# Side-chain substitutions in a minibinder against a bacterial tyrosine phosphatase domain protein

## Sequences and site

The target is a bacterial tyrosine specific protein phosphatases domain-containing protein: MIRIPDTRLHVGGKVDAELRHDDAWAVVNTAKTVHCEIMGWGNRPPSDHPKYVELEDGQLLSFNWVDGAAYLFDFQDRGVERFTRALDFIDRWYPTKDILINCDQGQSRSPTVALLYLAKRLGTLPDTSFAHARESFQVIYPPYAPKGIADFVSTSWNEIR

The starting design is a 63-residue minibinder: MEYTRAELERLYEAAKEKAERTGNPKLATVASALLEHIEAGLDPDKEDELMEAVNFIKWKLAQ

Modelled complex:
């Protein structure tokens, strides 16, 4: 788990998601593996379940994202809405809780959400484009190695507020 | 795996047909991705990505 300097924001992997049981933490899970664990699903989660893609329960927000191609982040044409929901969730808890954003390895999905929060809400990264924000973010979070989530966020940059 | 190659090929053909008929670029993109998985031999290391492509197509076909 790595803390973003001068913030309450932390980026982590699968093992760090145990912080969802600690009241001092608000957690955004961005990994299907952890989402299925939270829901008690095995290797065939019920794709018609109302919480298949996302769950919000108190200080936990969870998405079933797979670290693959860009279209995977836009299921039901709600990609922009879901990223915006993540930023709004972080805003609600940021004043009083430490924030963890996790995926499996802390390299792609979760740091992309952290990048968005820094650019769109805290104003500590450029909001001009994903490419400009990433240039600065890579310095403060060296492990950053996004896959198709970067393509989705780049093309949707001005719609995610 | 839950689906046979033949089942995935039929799903691909249905998605391709609907994308062409409706001019839906997102459905066309996902159909092409499903075809790539099939042609790659259904790599077990990509099974989560494959299943989300299937779920995306099923949702689009039901609309």
């Amino acid at each position: 788990m790595i803390r973003i300097p001068d913030t309450r924001l932390h980026v982590g992997g699968k093992v760090d998601a145990e912080l969802r049981h600690d009241d001092a933490w608000a957690v955004v899970n961005t990994a299907k593996t952890v989402h299925c664990e939270i829901m008690g699903w095995g290797n065939r989660p019920p794709s018609d379940h109302p919480k298949y893609v996302e769950l919000e329960d108190g200080q936990l927000l969870s998405f079933n994202w797979v670290d693959g191609a860009a279209y995977l982040f836009d299921f039901q044409d709600r990609g922009v809405e879901r990223f915006t929901r993540a930023l709004d969730f972080i805003d609600r808890w940021y004043p009083t809780k430490d924030i963890l954003i996790n995926c499996d390895q802390g390299q792609s999905r979760s740091p992309t959400v952290a990048l968005l929060y820094l650019a769109k809400r805290l104003g500590t990264l450029p909001d001009t484009s994903f490419a400009h924000a990433r240039e600065s973010f890579q310095v403060i979070y060296p492990p950053y190695a996004p896959k198709g989530i970067a393509d989705f966020v780049s093309t949707s940059w001005n719609e995610i507020r | 795996m839950e689906y046979t190659r033949a089942e995935l090929e039929r799903l691909y053909e249905a998605a391709k047909e609907k994308a062409e008929r409706t001019g839906n670029p997102k459905l066309a993109t996902v159909a092409s991705a499903l075809l790539e998985h099939i042609e790659a031999g259904l790599d077990p290391d990509k099974e989560d990505e494959l299943m989300e492509a299937v779920n995306f197509i099923k949702w689009k076909l039901a609309q």

All structures and binding outcomes below are computational predictions, and none comes from an experiment.

On the target, Tyr52, Val66, Tyr71, Leu72 and Phe75 form a largely nonpolar patch, bordered by Lys32, Arg44, Ser47, Asp74, Gln76 and Asp77. The binder meets it mainly through helix 3, with contributions from helix 2 and the N-terminal loop. Each candidate is built from and compared with the reference, the best design so far.

## Helices 2 and 3 against the aromatic patch

Candidate 1 combines E2Y, N55Q and F56L. Following these substitutions, the complex shows essentially unchanged predicted binding, and the reference stands. In the binder's loop, Tyr2 still lies against target Arg44 but cannot form the salt bridge that glutamate makes. On helix 3, Gln55 moves its hydrogen bond from target Tyr52 to Ser47 and reaches Phe75, while the smaller Leu56 keeps target Phe75 and loses Tyr71. Gains and losses may offset one another.

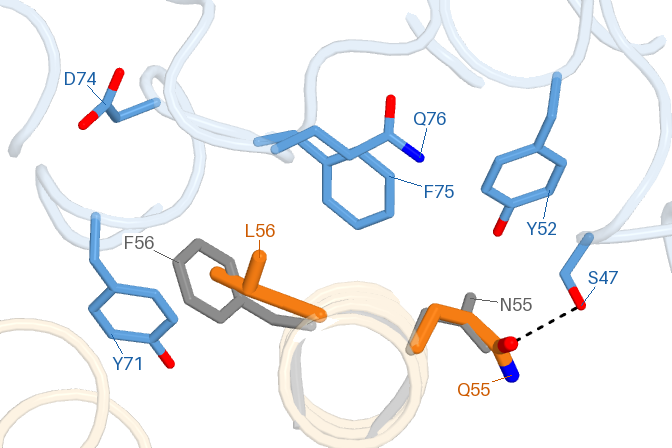
N55Q and F56L are shown near target Ser47, Tyr52, Tyr71 and Phe75, with old side chains gray, new ones orange and target residues blue. The close-ups each come from a single predicted structure, whose polar contacts are dashed; the text goes by what most predictions agree on, which may be fewer bonds.

Candidate 2 carries A33M and N55F. Predicted engagement of the target by this variant wanes sharply. In the reference, Ala33 on helix 2 sits against target Tyr71, and Asn55 hydrogen bonds to target Tyr52. Neither replacement can be placed reliably. Crowding or loss of the hydrogen bond could be responsible, but the two substitutions cannot be separated.

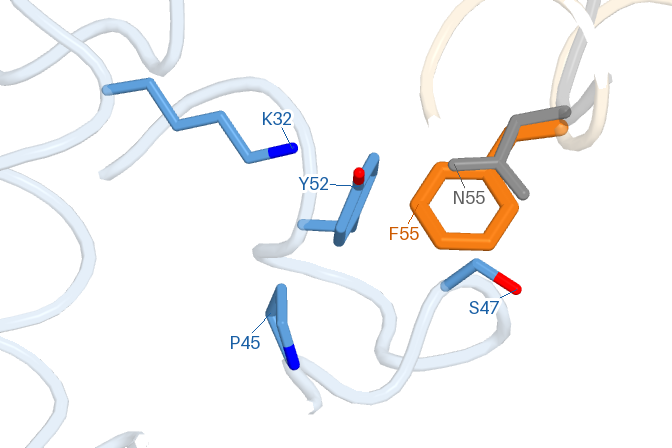
N55F is shown with target Lys32, Pro45, Ser47 and Tyr52.

Candidate 3 introduces K26F. Our model estimates that it greatly diminishes binding. Lys26 on helix 2 forms salt bridges with target Asp74 and Asp77. The position of the phenylalanine is uncertain, but an uncharged ring is probably a poor partner for these carboxylates.

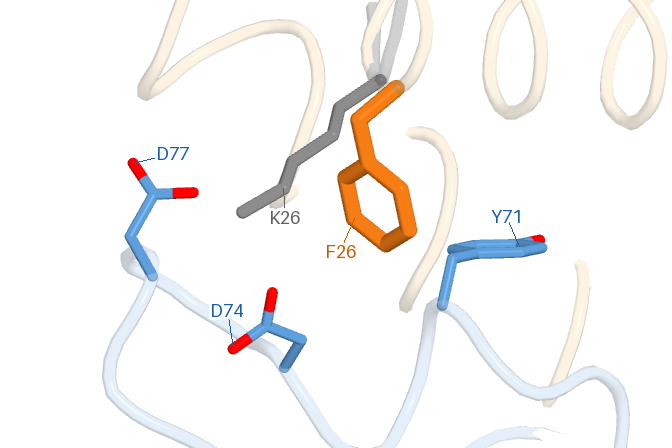
K26F is shown with target Tyr71, Asp74 and Asp77.

Candidate 4 introduces N55H, which seems inconsequential for predicted binding and is not retained. The imidazole rests against target Ser47, Tyr52 and Phe75 without asparagine's hydrogen bond to Tyr52, and binder Glu2 loses its salt bridge to target Arg44. Added packing may just compensate for the lost polar contacts.

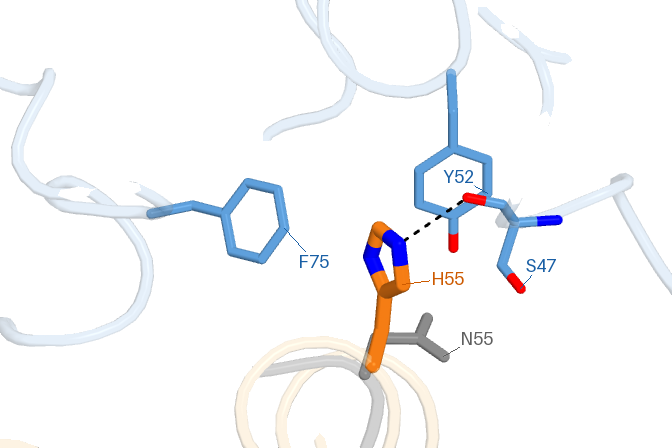
N55H is shown with target Ser47, Tyr52 and Phe75.

Candidate 5 introduces E49A. Following this substitution, the modelled complex shows impaired binding. Glu49 on helix 3 hydrogen bonds to the backbone of target Ala69 and lies against Leu72, whereas alanine only grazes the surface. Binder Glu2 also loses contact with target Arg44, as does binder Phe56 with target Tyr71. A methyl group is probably too short to anchor this part of the helix.

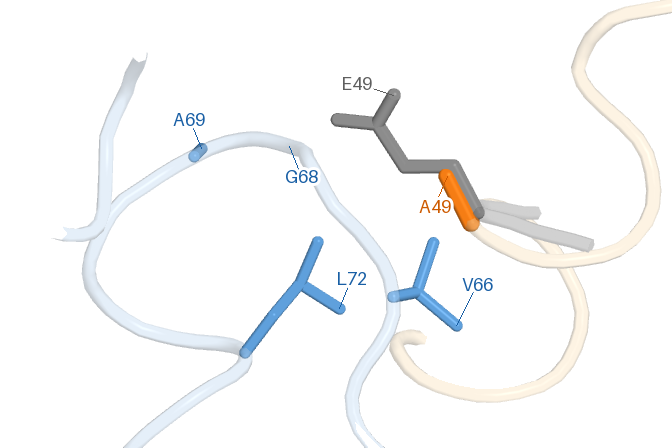
E49A is shown with target Val66, Gly68, Ala69 and Leu72.

Candidate 6 combines E2I, N55D and F56M. Predicted engagement intensifies, and this variant becomes the reference. Ile2 touches target Arg44 without a salt bridge. Asp55 keeps the hydrogen bond to target Tyr52, adds one to Ser47, and packs against both and Phe75. Flexible Met56 reaches target Leu72 as well as Tyr71 and Phe75. Binder Glu49 and Glu52 also gain contacts, although the salt bridges from Lys26 to target Asp77 and from Asp48 to target Lys32 disappear. A closer fit of helix 3 plausibly explains the gain, which belongs to the set as a whole.

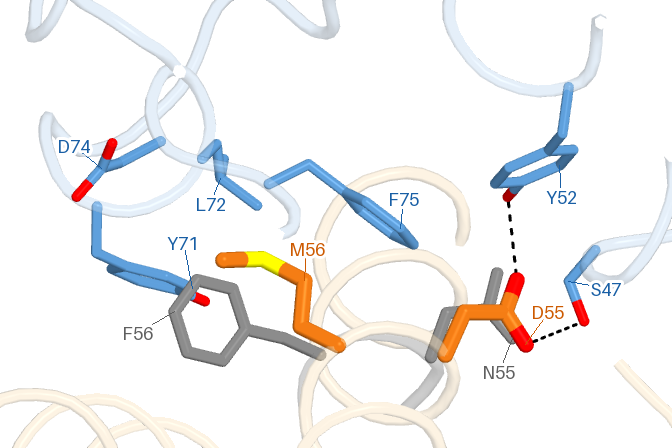
F56M and N55D are shown with target Ser47, Tyr52, Tyr71, Leu72 and Phe75.

Candidate 7 introduces D55H. Our model estimates that it boosts binding, and it is carried forward. His55 still packs against target Ser47 and Tyr52 and hydrogen bonds to the latter, but gives up the Ser47 hydrogen bond and the Phe75 contact. Binder Asp48 regains its salt bridge to target Lys32. Histidine lacks the Tyr52 hydrogen bond in candidate 4, so its value may depend on its neighbors as well as on the residue it replaces.

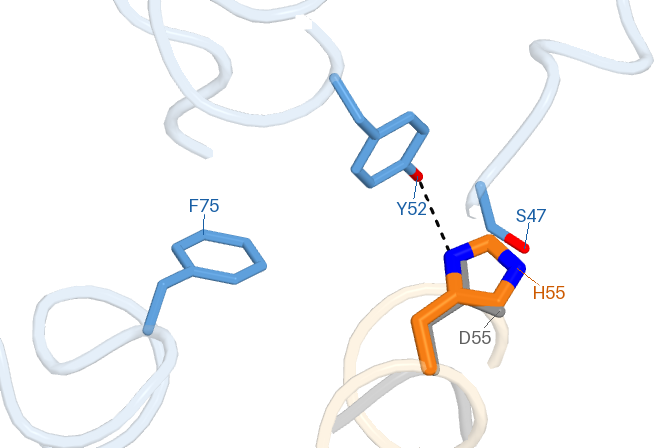
D55H is shown with target Ser47, Tyr52 and Phe75.

## The polar rim and target Tyr71

Candidate 8 combines K26R, D48Q and W59S. Placed in the reference, these appear strongly unfavorable to predicted binding. Arg26 pairs with target Asp74 and Asp77, where lysine pairs only with Asp74. On helix 3, however, neutral Gln48 loses the salt bridge to target Lys32 and most contact with Val66. Ser59 hydrogen bonds to target Gln76 and touches Phe75, replacing the broad indole that lies against Gln76. The lost charge, the lost bulk or both may outweigh the new contacts.

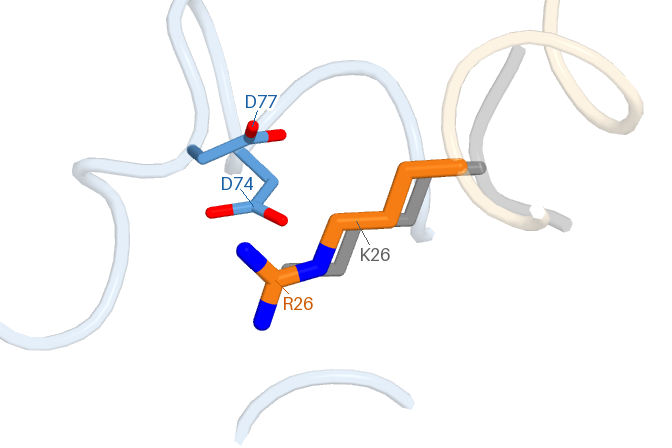
K26R is shown with target Asp74 and Asp77.

Candidate 9 combines A33F, A53L and W59S. Following these substitutions, computed binding is severely impaired. Phe33 and Leu53 contact target Tyr71, as the alanines do, but binder Val30 loses that ring and Lys26 switches from target Asp74 to Asp77. This suggests that extra bulk displaces helix 2. Ser59 makes the same contacts as in candidate 8 and may share responsibility.

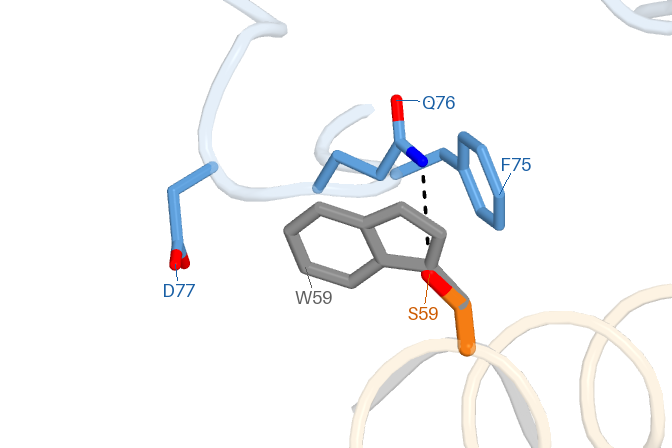
W59S is shown with target Phe75, Gln76 and Asp77.

## The central patch and its flanks

Candidate 10 introduces E52M. Engagement by this variant is predicted to intensify, and it becomes the reference. Binder Glu52, on helix 3, forms a salt bridge with target Lys32 and a hydrogen bond with target Tyr52. Methionine gives up both, keeps the packing against target Tyr52 and Phe75, and adds Val66 and Leu72. A nonpolar chain probably suits these surroundings better than a carboxylate, which is costly to remove from water.

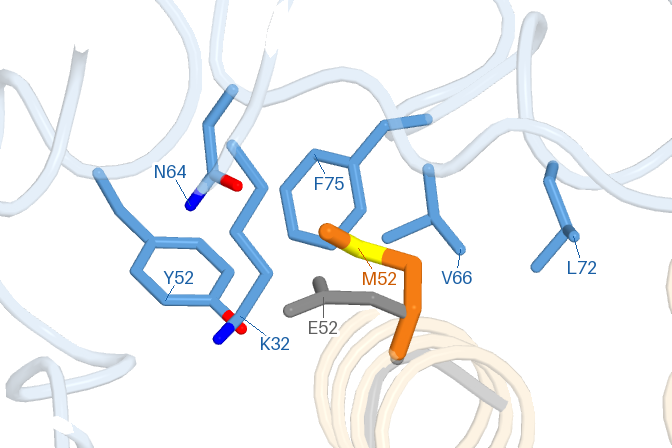
E52M is shown with target Lys32, Tyr52, Val66, Leu72 and Phe75.

Candidate 11 carries I2E and A33G. Our model estimates that the pair boosts binding, and both are retained. The restored Glu2 has no stable partner, whereas isoleucine touches target Arg44. Gly33 only brushes target Tyr71, against which alanine packs. The contacts do not explain the gain, although glycine may leave the ring more room.

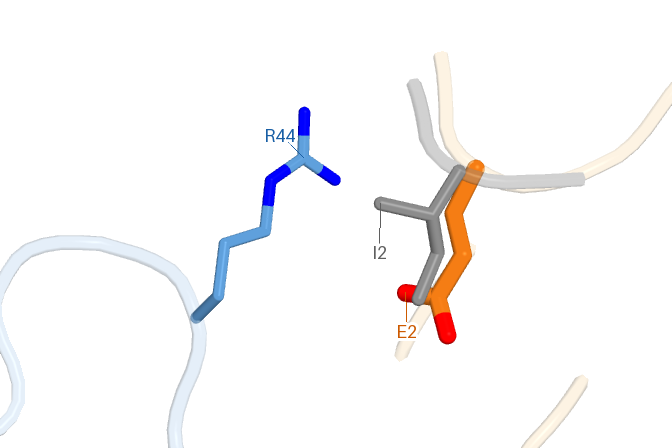
I2E is shown with target Arg44.

Candidate 12 introduces M56F, which seems unfavorable to predicted binding. Phenylalanine keeps target Tyr71 and Phe75 and adds Asp74 and Gln76, but loses Leu72. Binder Met52 also shifts from target Tyr52 to Asn64. The rigid ring appears to fit the nonpolar patch less well than methionine, despite its wider contacts.

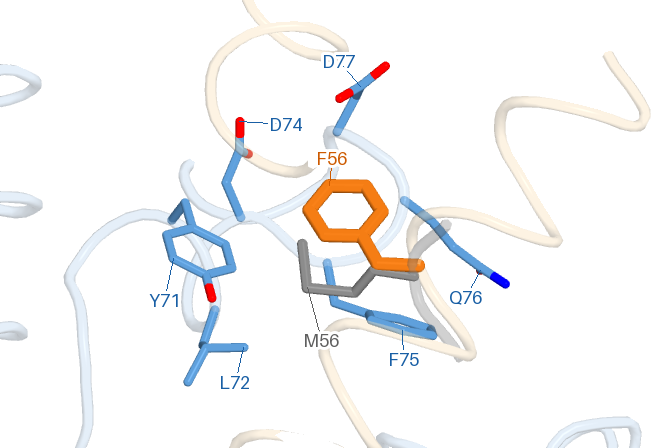
M56F is shown with target Tyr71, Leu72, Asp74, Phe75 and Gln76.

Candidate 13 introduces A53M. Following this substitution, the complex shows impaired predicted binding. Both side chains contact target Tyr71 from helix 3, so the contacts offer no direct explanation. Space beside the ring may be limited, which would also fit candidate 9.

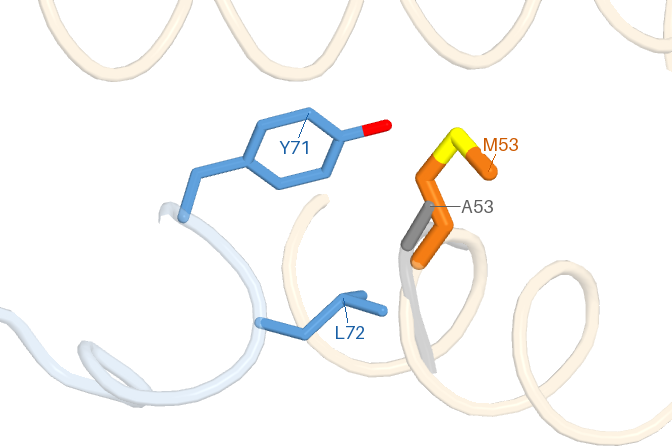
A53M is shown with target Tyr71 and Leu72.

Candidate 14 carries H37W and M52S. Modelled engagement of the target wanes sharply. On helix 2, tryptophan makes only marginal contact with target Tyr71, as histidine does. Ser52 gives up nearly all of methionine's packing against target Tyr52, Val66, Leu72 and Phe75, and binder Ala53 loses target Tyr71. A vacancy at position 52 is the likelier cause, although neither substitution is tested alone.

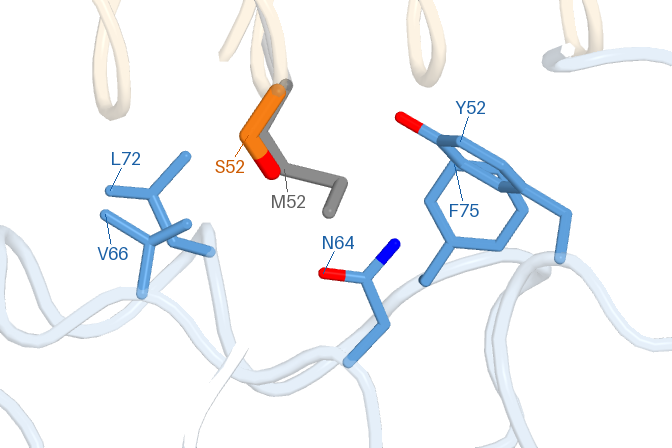
M52S is shown with target Tyr52, Val66, Leu72 and Phe75.

Candidate 15 introduces M52Y. Our model estimates that binding is about the same, so the reference keeps methionine. The new tyrosine covers the same target residues, contacts Asn64 and hydrogen bonds to its backbone. Binder His55 also reaches target Phe75. Filling the nonpolar space appears to matter more than these additions.

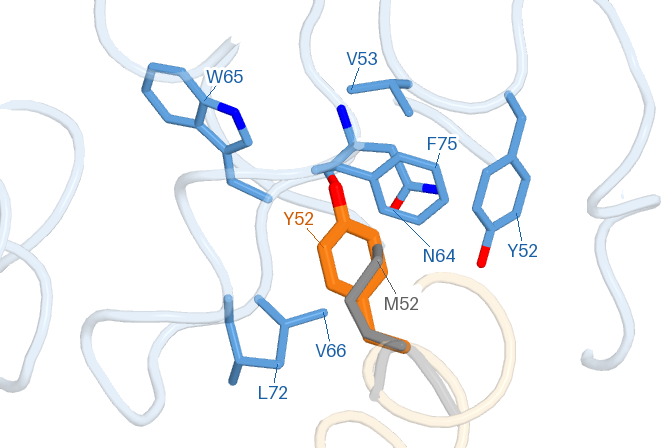
M52Y is shown with target Tyr52, Asn64, Val66, Leu72 and Phe75.

Candidate 16 carries E47D and M52Y. Placed in the reference, the pair seems strongly unfavorable to predicted binding. The tyrosine repeats its contacts from candidate 15, which implicates E47D, at least in this combination. Neither glutamate nor aspartate at position 47 has a lasting target contact, but binder Glu49 loses target Val66 and binder Met51 gains target Pro45. Aspartate favors helices less than glutamate and may disturb helix 3.

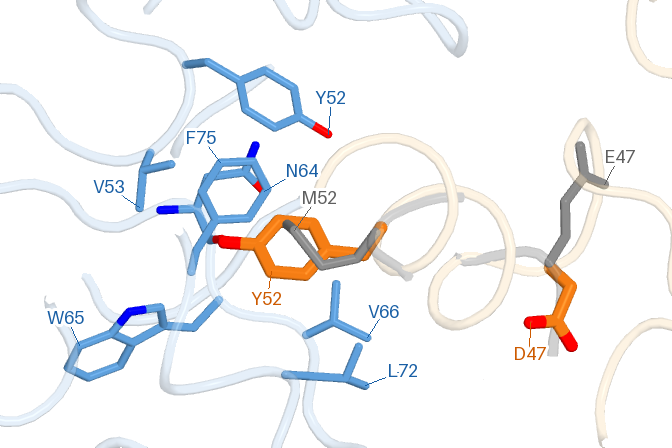
M52Y and E47D are shown with target Tyr52, Asn64, Val66, Leu72 and Phe75.

## The whole interface

The best design overall is candidate 11: MEYTRAELERLYEAAKEKAERTGNPKLATVASGLLEHIEAGLDPDKEDELMMAVHMIKWKLAQ

It differs from the start by A33G, E52M, N55H and F56M. Its predicted binding is far better, and its interface is modelled with confidence.

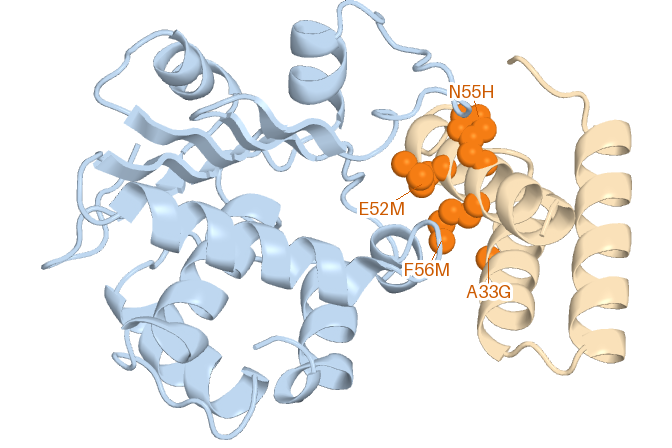
The final complex is shown with the target pale blue, the binder pale orange and the side chains that differ from the start as orange spheres.

The predictions favor sizeable, largely nonpolar side chains against target Val66, Leu72 and Phe75: methionine or tyrosine at binder position 52, and methionine over phenylalanine at 56. Around target Tyr71, which binder Thr29 and Val30 also contact, they favor small residues, with alanine at 53 and, less certainly, glycine at 33.

At the rim, the favored design pairs binder Lys26 with target Asp74, Lys60 with Asp77, and Asp48 with Lys32. Binder His55 hydrogen bonds to target Tyr52, Glu49 spans target Val66, Gly68 and Leu72, and Trp59 covers target Gln76.

The predictions argue against phenylalanine at 26, alanine at 49 and added bulk at 53. Evidence from combined substitutions also cautions against bulk at 33, serine at 52 or 59, and aspartate at 47, even though that position makes no stable contact with the target.